A phenylalanine at the end of a helix, between a proline and a glycine, was the landmark of this site on an ArsR family transcriptional regulator from Actinoplanes xinjiangensis. The binder was a 113-residue nanobody. All structures and binding effects here were computed, not measured, and could be mistaken.

Target sequence: MPELDTAFAALGDPVRRALVTRLSRGDATVGELAEPFGLTQQAISHHIGVLRRSGLIEQRREGTRRPCRLRVDRLSQLGTWIDEQRQAWDDRLDTLDRHLTDGETPR

Starting nanobody: QVQLQESGGGLVQAGGSLRLSCAASGNSFEIESIGWYRQAPGKEREFVAAIINGRYPNYADSVKGRFTISRDNAKNTVYLQMNSLKPEDTAVYYCASIVSDYWGQGTQVTVSS

Predicted complex (target, then binder):
Amino acid sequence: MPELDTAFAALGDPVRRALVTRLSRGDATVGELAEPFGLTQQAISHHIGVLRRSGLIEQRREGTRRPCRLRVDRLSQLGTWIDEQRQAWDDRLDTLDRHLTDGETPR
Amino acid sequence: QVQLQESGGGLVQAGGSLRLSCAASGNSFEIESIGWYRQAPGKEREFVAAIINGRYPNYADSVKGRFTISRDNAKNTVYLQMNSLKPEDTAVYYCASIVSDYWGQGTQVTVSS
Repeated sequence: MPELDTAFAALGDPVRRALVTRLSRGDATVGELAEPFGLTQQAISHHIGVLRRSGLIEQRREGTRRPCRLRVDRLSQLGTWIDEQRQAWDDRLDTLDRHLTDGETPR
Repeated sequence: QVQLQESGGGLVQAGGSLRLSCAASGNSFEIESIGWYRQAPGKEREFVAAIINGRYPNYADSVKGRFTISRDNAKNTVYLQMNSLKPEDTAVYYCASIVSDYWGQGTQVTVSS
């Protein structure tokens, strides 16, 4: 997973997180993204470039349009890593609860 | 599901001030990035200002220095403080989620000369 750190770094920026949220609801061109965000097409293109290089989005020509699309498979990889860390904590807390319940209560 | 409700519009003389409010409820990711847009009769809707992720303001050139967007996180309410108003600012003002298609109903602002 050579790009896990690049994907998380890309999501460190608040504009890029908002772009990901927008794209989770559907594809959009750079022009369609620029006006709602109040940013220039150049600024949006820069953010899209960072997201594309990190593997979080893809962009392809569809006729005269070049829609941006969220790569759900890539986003799922990040989610899996997060869930694995959470599960490890939950398992540790369950083990601790068993030890506190089993091992004593002499009070 | 996002719900947005604008308030604070009205009639004001040129040079005056108004503060618009946008009360938001719903999914936190969709309501933390809110924009204000306006539409004058016979014109296309245009961007006015936005606050991205509850923190990062952005303004159209036509309103920079006169309008200030802010957010009260406790109330999930976004404000647009409009100073030095001009007749050209007359429009229906809408708030909307930047990241979704949820829009308020709009509030009329009329600036008389």

Numbering runs sequentially along each chain, with no antibody scheme. The landmark was the target's F37, flanked by P36 and the loop residue G38, and the nanobody's Y37, F47, N58 and I98 gathered around this corner. CDR2 covered the target's helical P14 and V15, while CDR1 and CDR3 lay farther along that helix, from A18 to R25. Each mutant was built on the best design at the time, called the parent sequence. All mutations were in the nanobody.

## Mutant 1: CDR2

The mutant with N to F at position 53 was predicted to bind less strongly than the parent sequence. The binder's N53 had rested against the target's P14 and hydrogen-bonded to its backbone. A phenyl ring cannot make that bond, which may have mattered, but the mutant had no reliable docked position in which to check.

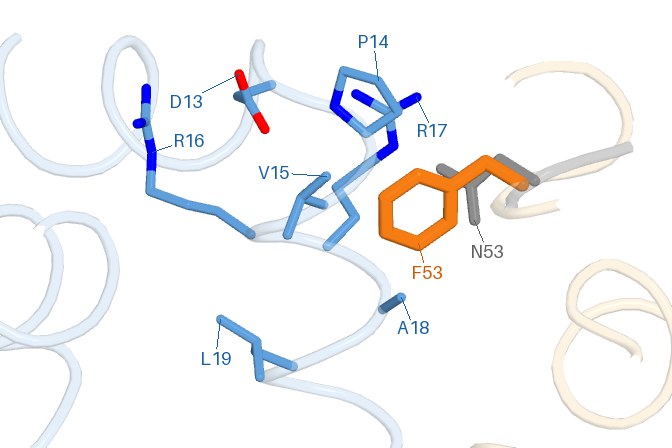
N to F at position 53, overlaid on the parent's pose near target P14, V15 and R17, with the old side chain gray, the new one orange and target residues blue. Throughout, dashed lines are the polar contacts of just the one model drawn; the discussion ignores those that don't recur across predictions.

## Mutant 2: CDR2 and CDR3

With Y to L at position 56, N to S at position 58 and I to H at position 98 included, the binder was expected to fall far below the parent sequence. Y56 had lain against the target's P14, N58 had hydrogen-bonded to the backbone of F37 and G38, and I98 had covered P36 and F37. The new binding geometry was uncertain, and blame could not be divided among the mutations.

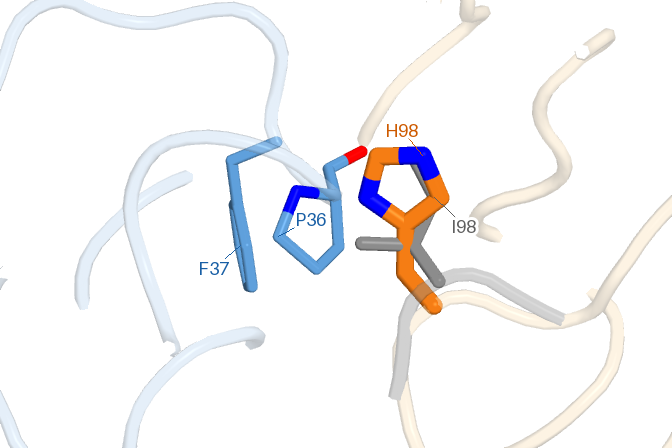
I to H at position 98, overlaid on the parent's pose beside target P36 and F37.

## Mutant 3: all three CDRs

Combining F to A at position 29, N to D at position 53 and I to P at position 98 gave a severely compromised binder in the predictions. F29 had only grazed the target's T21, whereas N53 and I98 had firmer contacts. Proline could have distorted CDR3 beside the target's F37, but that was a guess, since the mutant could not be placed reliably.

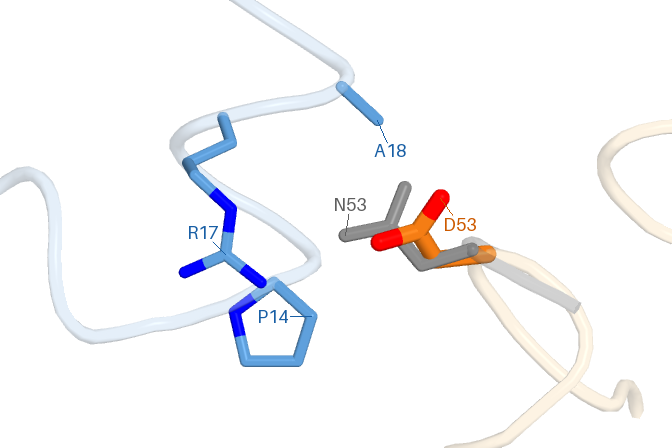
N to D at position 53, with target P14, R17 and A18.

## Mutant 4: CDR1 and CDR3

With F to S at position 29, I to F at position 98 and Y to D at position 102 in place, the modelled binder badly underperformed the parent sequence. Y102 had made no consistent target contact, so I98 was the only close contact replaced. A ring there may have crowded the target's P36 and F37, though no trustworthy complex emerged and the other mutations could have contributed.

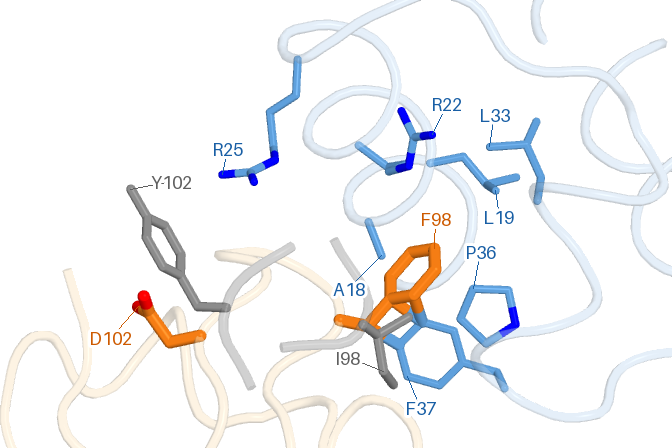
I to F at position 98 and Y to D at position 102, with target residues including R22, R25, P36 and F37.

## Mutant 5: CDR1

The mutant with S to V at position 33 was predicted to bind much less strongly. The binder's S33 had just brushed the target's A18, and with valine there the docking became uncertain. So light a contact did not explain so large a drop. Perhaps the spot had room only for a very small side chain.

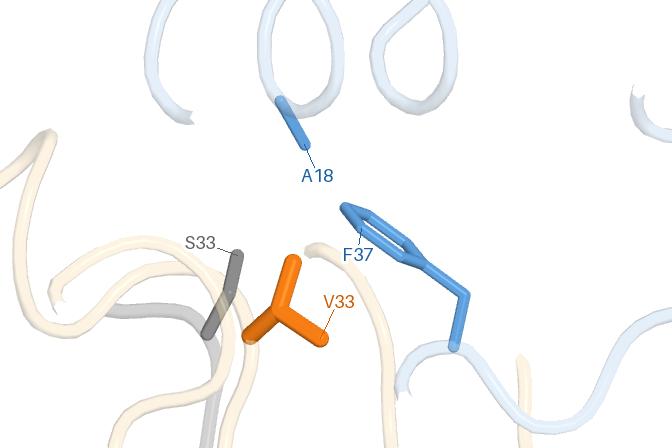
S to V at position 33, with target A18 and F37.

## Mutant 6: CDR2 and CDR3

As long as it carried Y to W at position 56, N to G at position 58 and I to L at position 98, the binder was expected to trail the parent sequence by a wide margin. Glycine removed the side chain that had bonded to the target's F37 and G38 backbone, while the other mutations reshaped the surfaces facing P14, P36 and F37. With no dependable complex, the cause stayed open.

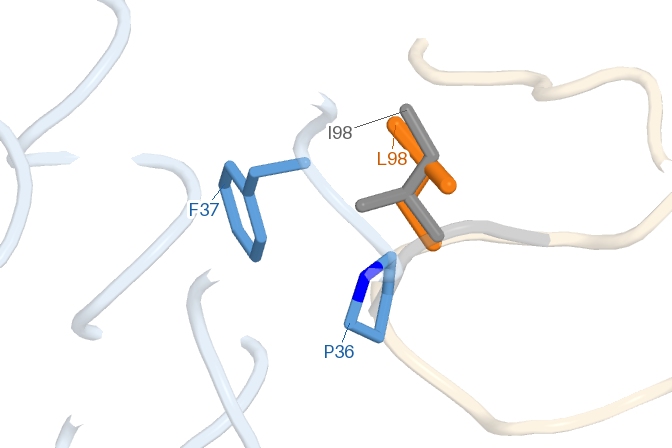
I to L at position 98, overlaid on the parent's pose beside target P36 and F37.

## Mutant 7: CDR1

The mutant with E to D at position 30 behaved as a greatly improved binder in the predictions and became the parent sequence. Both acids formed a salt bridge with the target's R25, so the contacts alone did not explain the gain. Aspartate is one methylene shorter and may have held the same charge pair with less flexibility to give up.

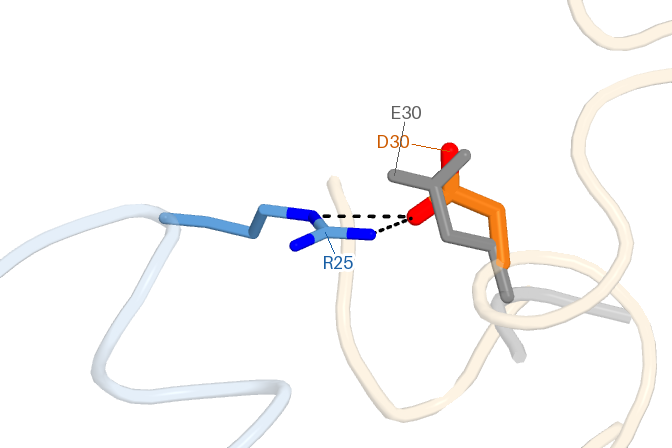
E to D at position 30, with target R25.

## Mutant 8: CDR3

With S to K at position 100 in place, the modelled binder fell far short of the new parent sequence. Serine and lysine each made only glancing contact with the target's R25. The likely trouble was electrostatic, because lysine brought a positive charge near the arginine that paired with the binder's D30.

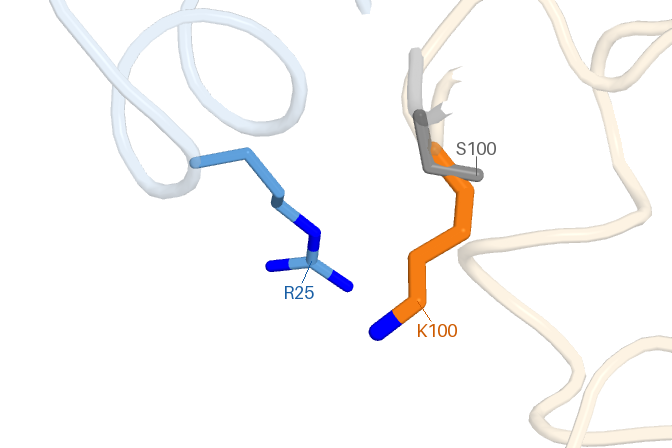
S to K at position 100, with target R25.

## Mutant 9: all three CDRs

The mutant with D to E at position 30, N to D at position 53 and V to L at position 99 was predicted to bind much less strongly. E30 kept the bridge to the target's R25, and D53 traded contact with P14 for a salt bridge to R17. V99 had nestled against A18, T21 and R22, but leucine missed R22, and the binder's I52 also came away from V15. The new bridge apparently could not offset poorer packing and the reversal at position 30.

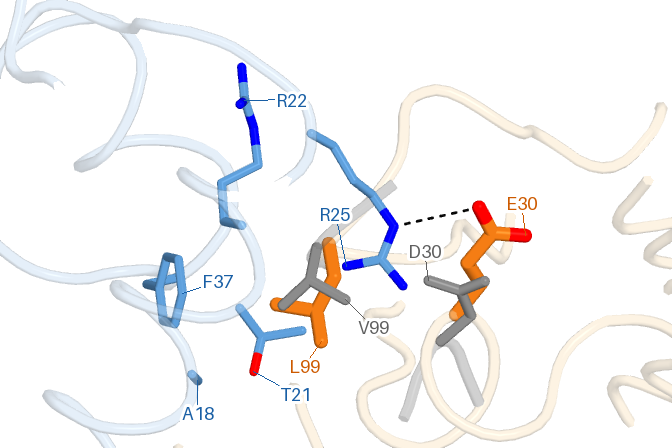
V to L at position 99 and D to E at position 30, with target A18, T21, R22 and R25.

## Mutant 10: CDR3

With V to R at position 99 included, the binder was expected to do far worse than the parent sequence. No credible docked arrangement was found. Valine had fitted against the target's A18, T21 and R22, and a long, positive side chain probably suited neither that space nor the neighbouring arginine.

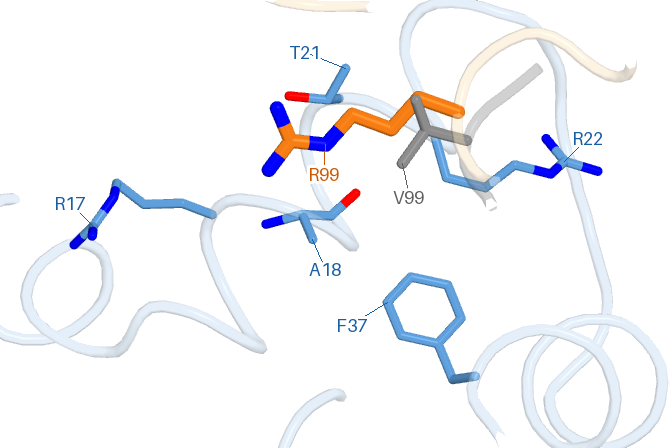
V to R at position 99, overlaid on the parent's pose near target A18, T21 and R22.

## Mutant 11: CDR1 and CDR2

Together, D to E at position 30, S to D at position 33 and N to Y at position 53 produced a much weaker predicted binder. E30 still paired with the target's R25, D33 skimmed A18 as serine had, and Y53 reached R17 as well as P14. The binder's I52 and S100 even gained packing. These contacts did not account for the loss, though the return to glutamate or an unpaired charge beside A18 might have.

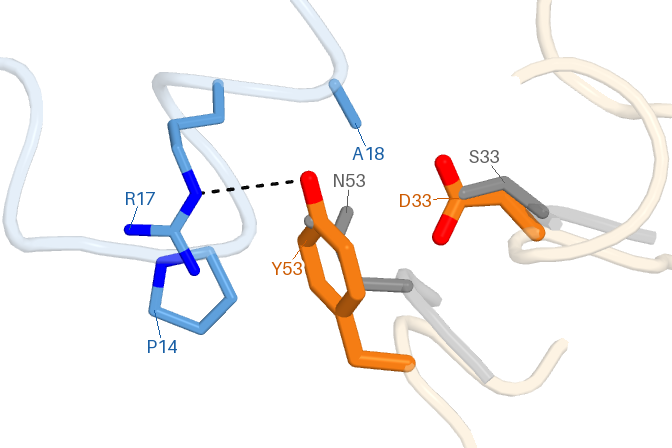
N to Y at position 53 and S to D at position 33, with target P14, R17 and A18.

## Mutant 12: CDR1 and CDR2

With S to P at position 28, N to D at position 53 and P to L at position 57 in place, the modelled binder outperformed the parent sequence, and all three were carried forward. Positions 28 and 57 had no lasting target contact before or after. D53 kept asparagine's contact with the target's P14 while also lying against R17 and forming a salt bridge with it. Nearby, the binder's I52 gained contact with F37, R55 with P14 and Y56 with V15. The bridge was a plausible contributor, but moving prolines could also have reshaped the loops.

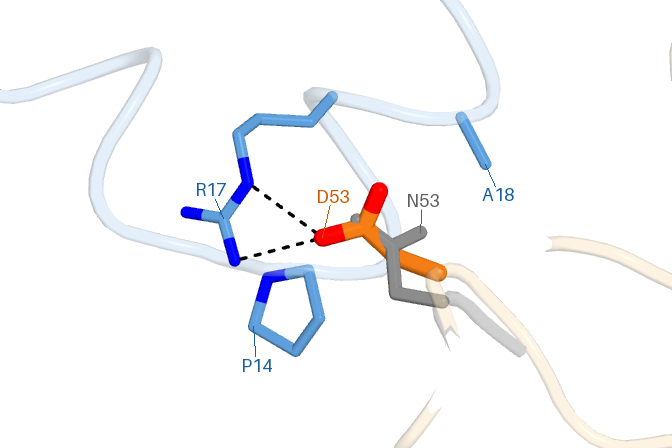
N to D at position 53, with target P14, R17 and A18.

## Mutant 13: CDR3

The mutant with V to N at position 99 was predicted to bind less strongly than the updated parent sequence. Asparagine stayed against the target's T21 but lost A18 and R22. Since it is not much larger than valine, this suggested that the patch needed a nonpolar, branched shape as well as a modest size.

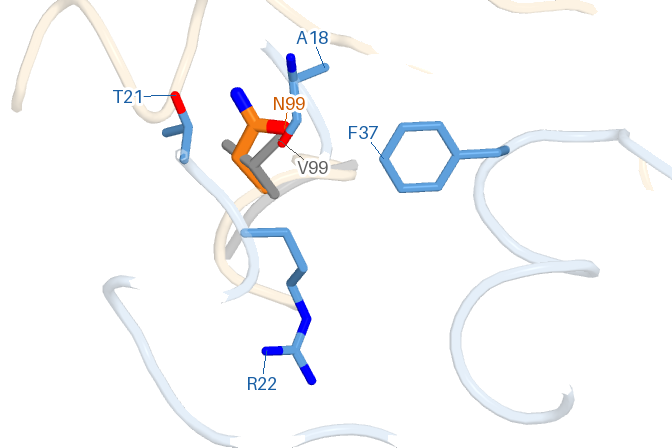
V to N at position 99, with target A18, T21 and R22.

## Mutant 14: all three CDRs

As long as F to D at position 29, I to V at position 52 and V to S at position 99 were included, the binder was expected to lag far behind. F29 had lightly touched the target's T21 and R25, I52 had leaned on F37, and V99 had covered A18, T21 and R22. Trimming both aliphatic residues may have removed too much nonpolar surface, but the resulting complex was too uncertain to tell.

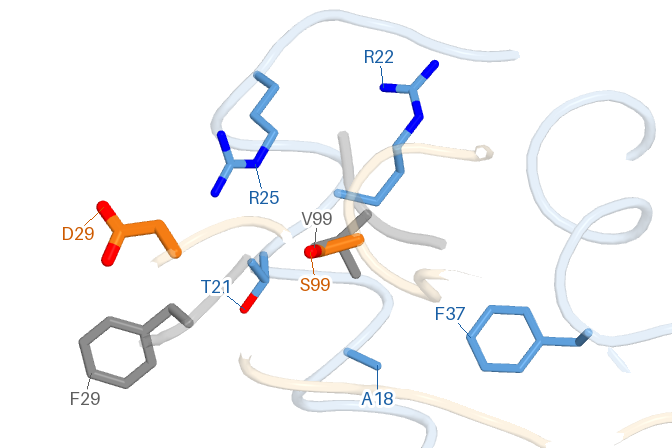
V to S at position 99 and F to D at position 29, with target A18, T21, R22 and R25.

## Mutant 15: CDR1 and CDR2

The mutant with F to S at position 29, D to E at position 30 and R to E at position 55 behaved about like the parent sequence in the predictions and was not kept. Position 29 stayed marginal, and E30 retained the bridge to the target's R25. R55 had sat close to the like-charged R17, whereas E55 formed a salt bridge with it and still touched P14. A gain there may have cancelled a cost at position 30, although neither was tested alone on this parent.

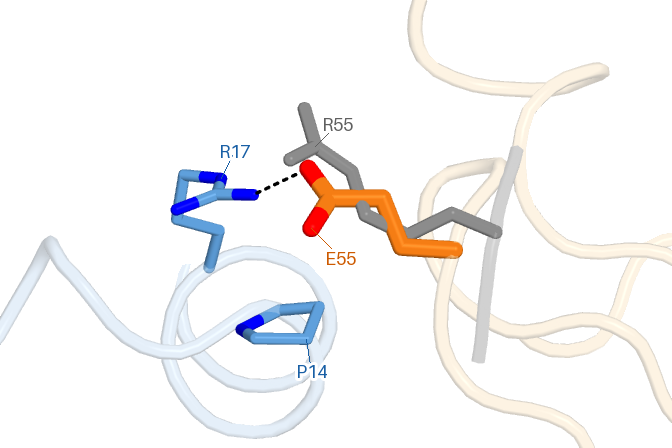
R to E at position 55, with target P14 and R17.

## Mutant 16: CDR1 and CDR3

With F to A at position 29, E to L at position 32 and I to V at position 98 in place, the modelled binder surpassed the parent sequence and replaced it. A29 grazed the target's T21 and R25 as phenylalanine had, and position 32 stayed clear of the target. V98 kept contact with F37 but gave up P36. No added contact explained the improvement. Valine did preserve isoleucine's beta branching, unlike the earlier replacements at position 98.

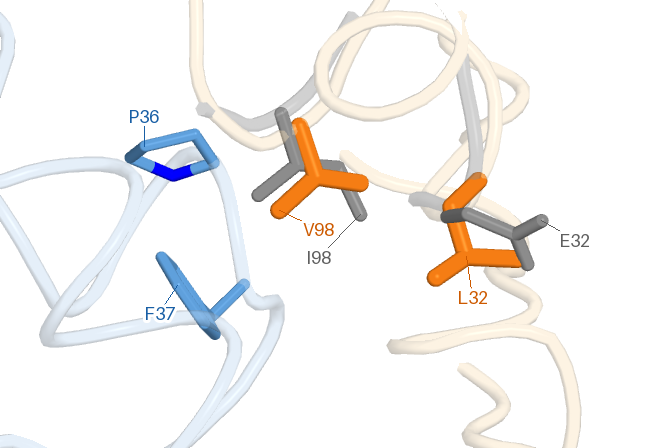
I to V at position 98 and E to L at position 32, with target P36 and F37.

## Mutant 17: CDR1 and CDR2

The mutant with D to E at position 30, D to T at position 53 and R to N at position 55 was predicted to bind less strongly. E30 still bridged to the target's R25. T53 hydrogen-bonded to the P14 backbone but lost the salt bridge to R17, while N55 removed the like-charge pairing and kept only a faint touch on P14. The binder's I52 also left F37. Those losses, along with the longer acid at position 30, probably outweighed the gains.

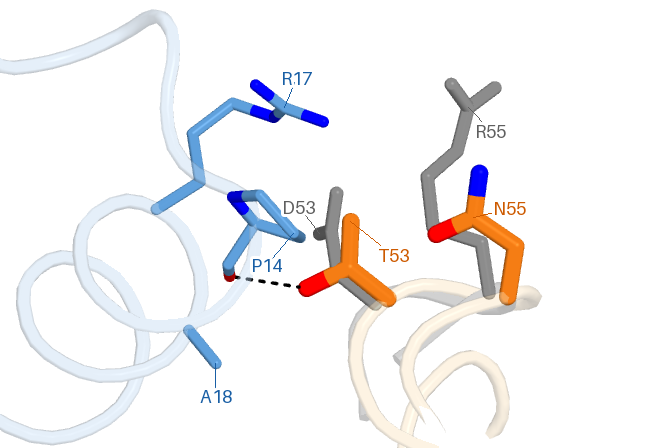
D to T at position 53 and R to N at position 55, with target P14, R17 and A18.

## The final design and what the target wanted

Mutant 16 was the best overall, with a confidently modelled interface and far better predicted binding than the start. It carried P28, A29, D30, L32, D53, L57 and V98.

Final nanobody: QVQLQESGGGLVQAGGSLRLSCAASGNPADILSIGWYRQAPGKEREFVAAIIDGRYLNYADSVKGRFTISRDNAKNTVYLQMNSLKPEDTAVYYCASVVSDYWGQGTQVTVSS

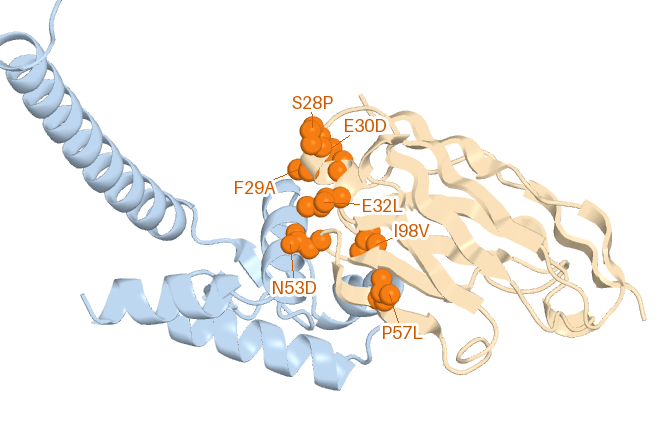
The whole final complex, with the target pale blue, the binder pale orange and side chains that differ from the start as orange spheres.

The predictions favored acids facing the target's arginines. The clearest case was the binder's D30 against R25, where aspartate beat glutamate as a single mutation. D53 against R17 had weaker support, because it always arrived with other mutations and also appeared in poorer designs. The binder's R55 remained near R17, leaving an acid there as an unproven option.

Between those charges, the models favored compact, branched, nonpolar side chains: V99 against the target's A18, T21 and R22, and V98 and I52 against F37. The final interface also kept the binder's Y56 over P14 and V15, and N58 bonded to the F37 and G38 backbone. In the framework, Y37 bonded to the P36 backbone and F47 lay against F37 and G38, though neither was ever mutated.

The predictions argued against lysine at binder position 100, polar or longer residues at position 99, and anything tried in place of serine at position 33. Aromatics at position 53 and residues without beta branching at position 98 also appeared only in poorer designs, although mostly alongside other mutations.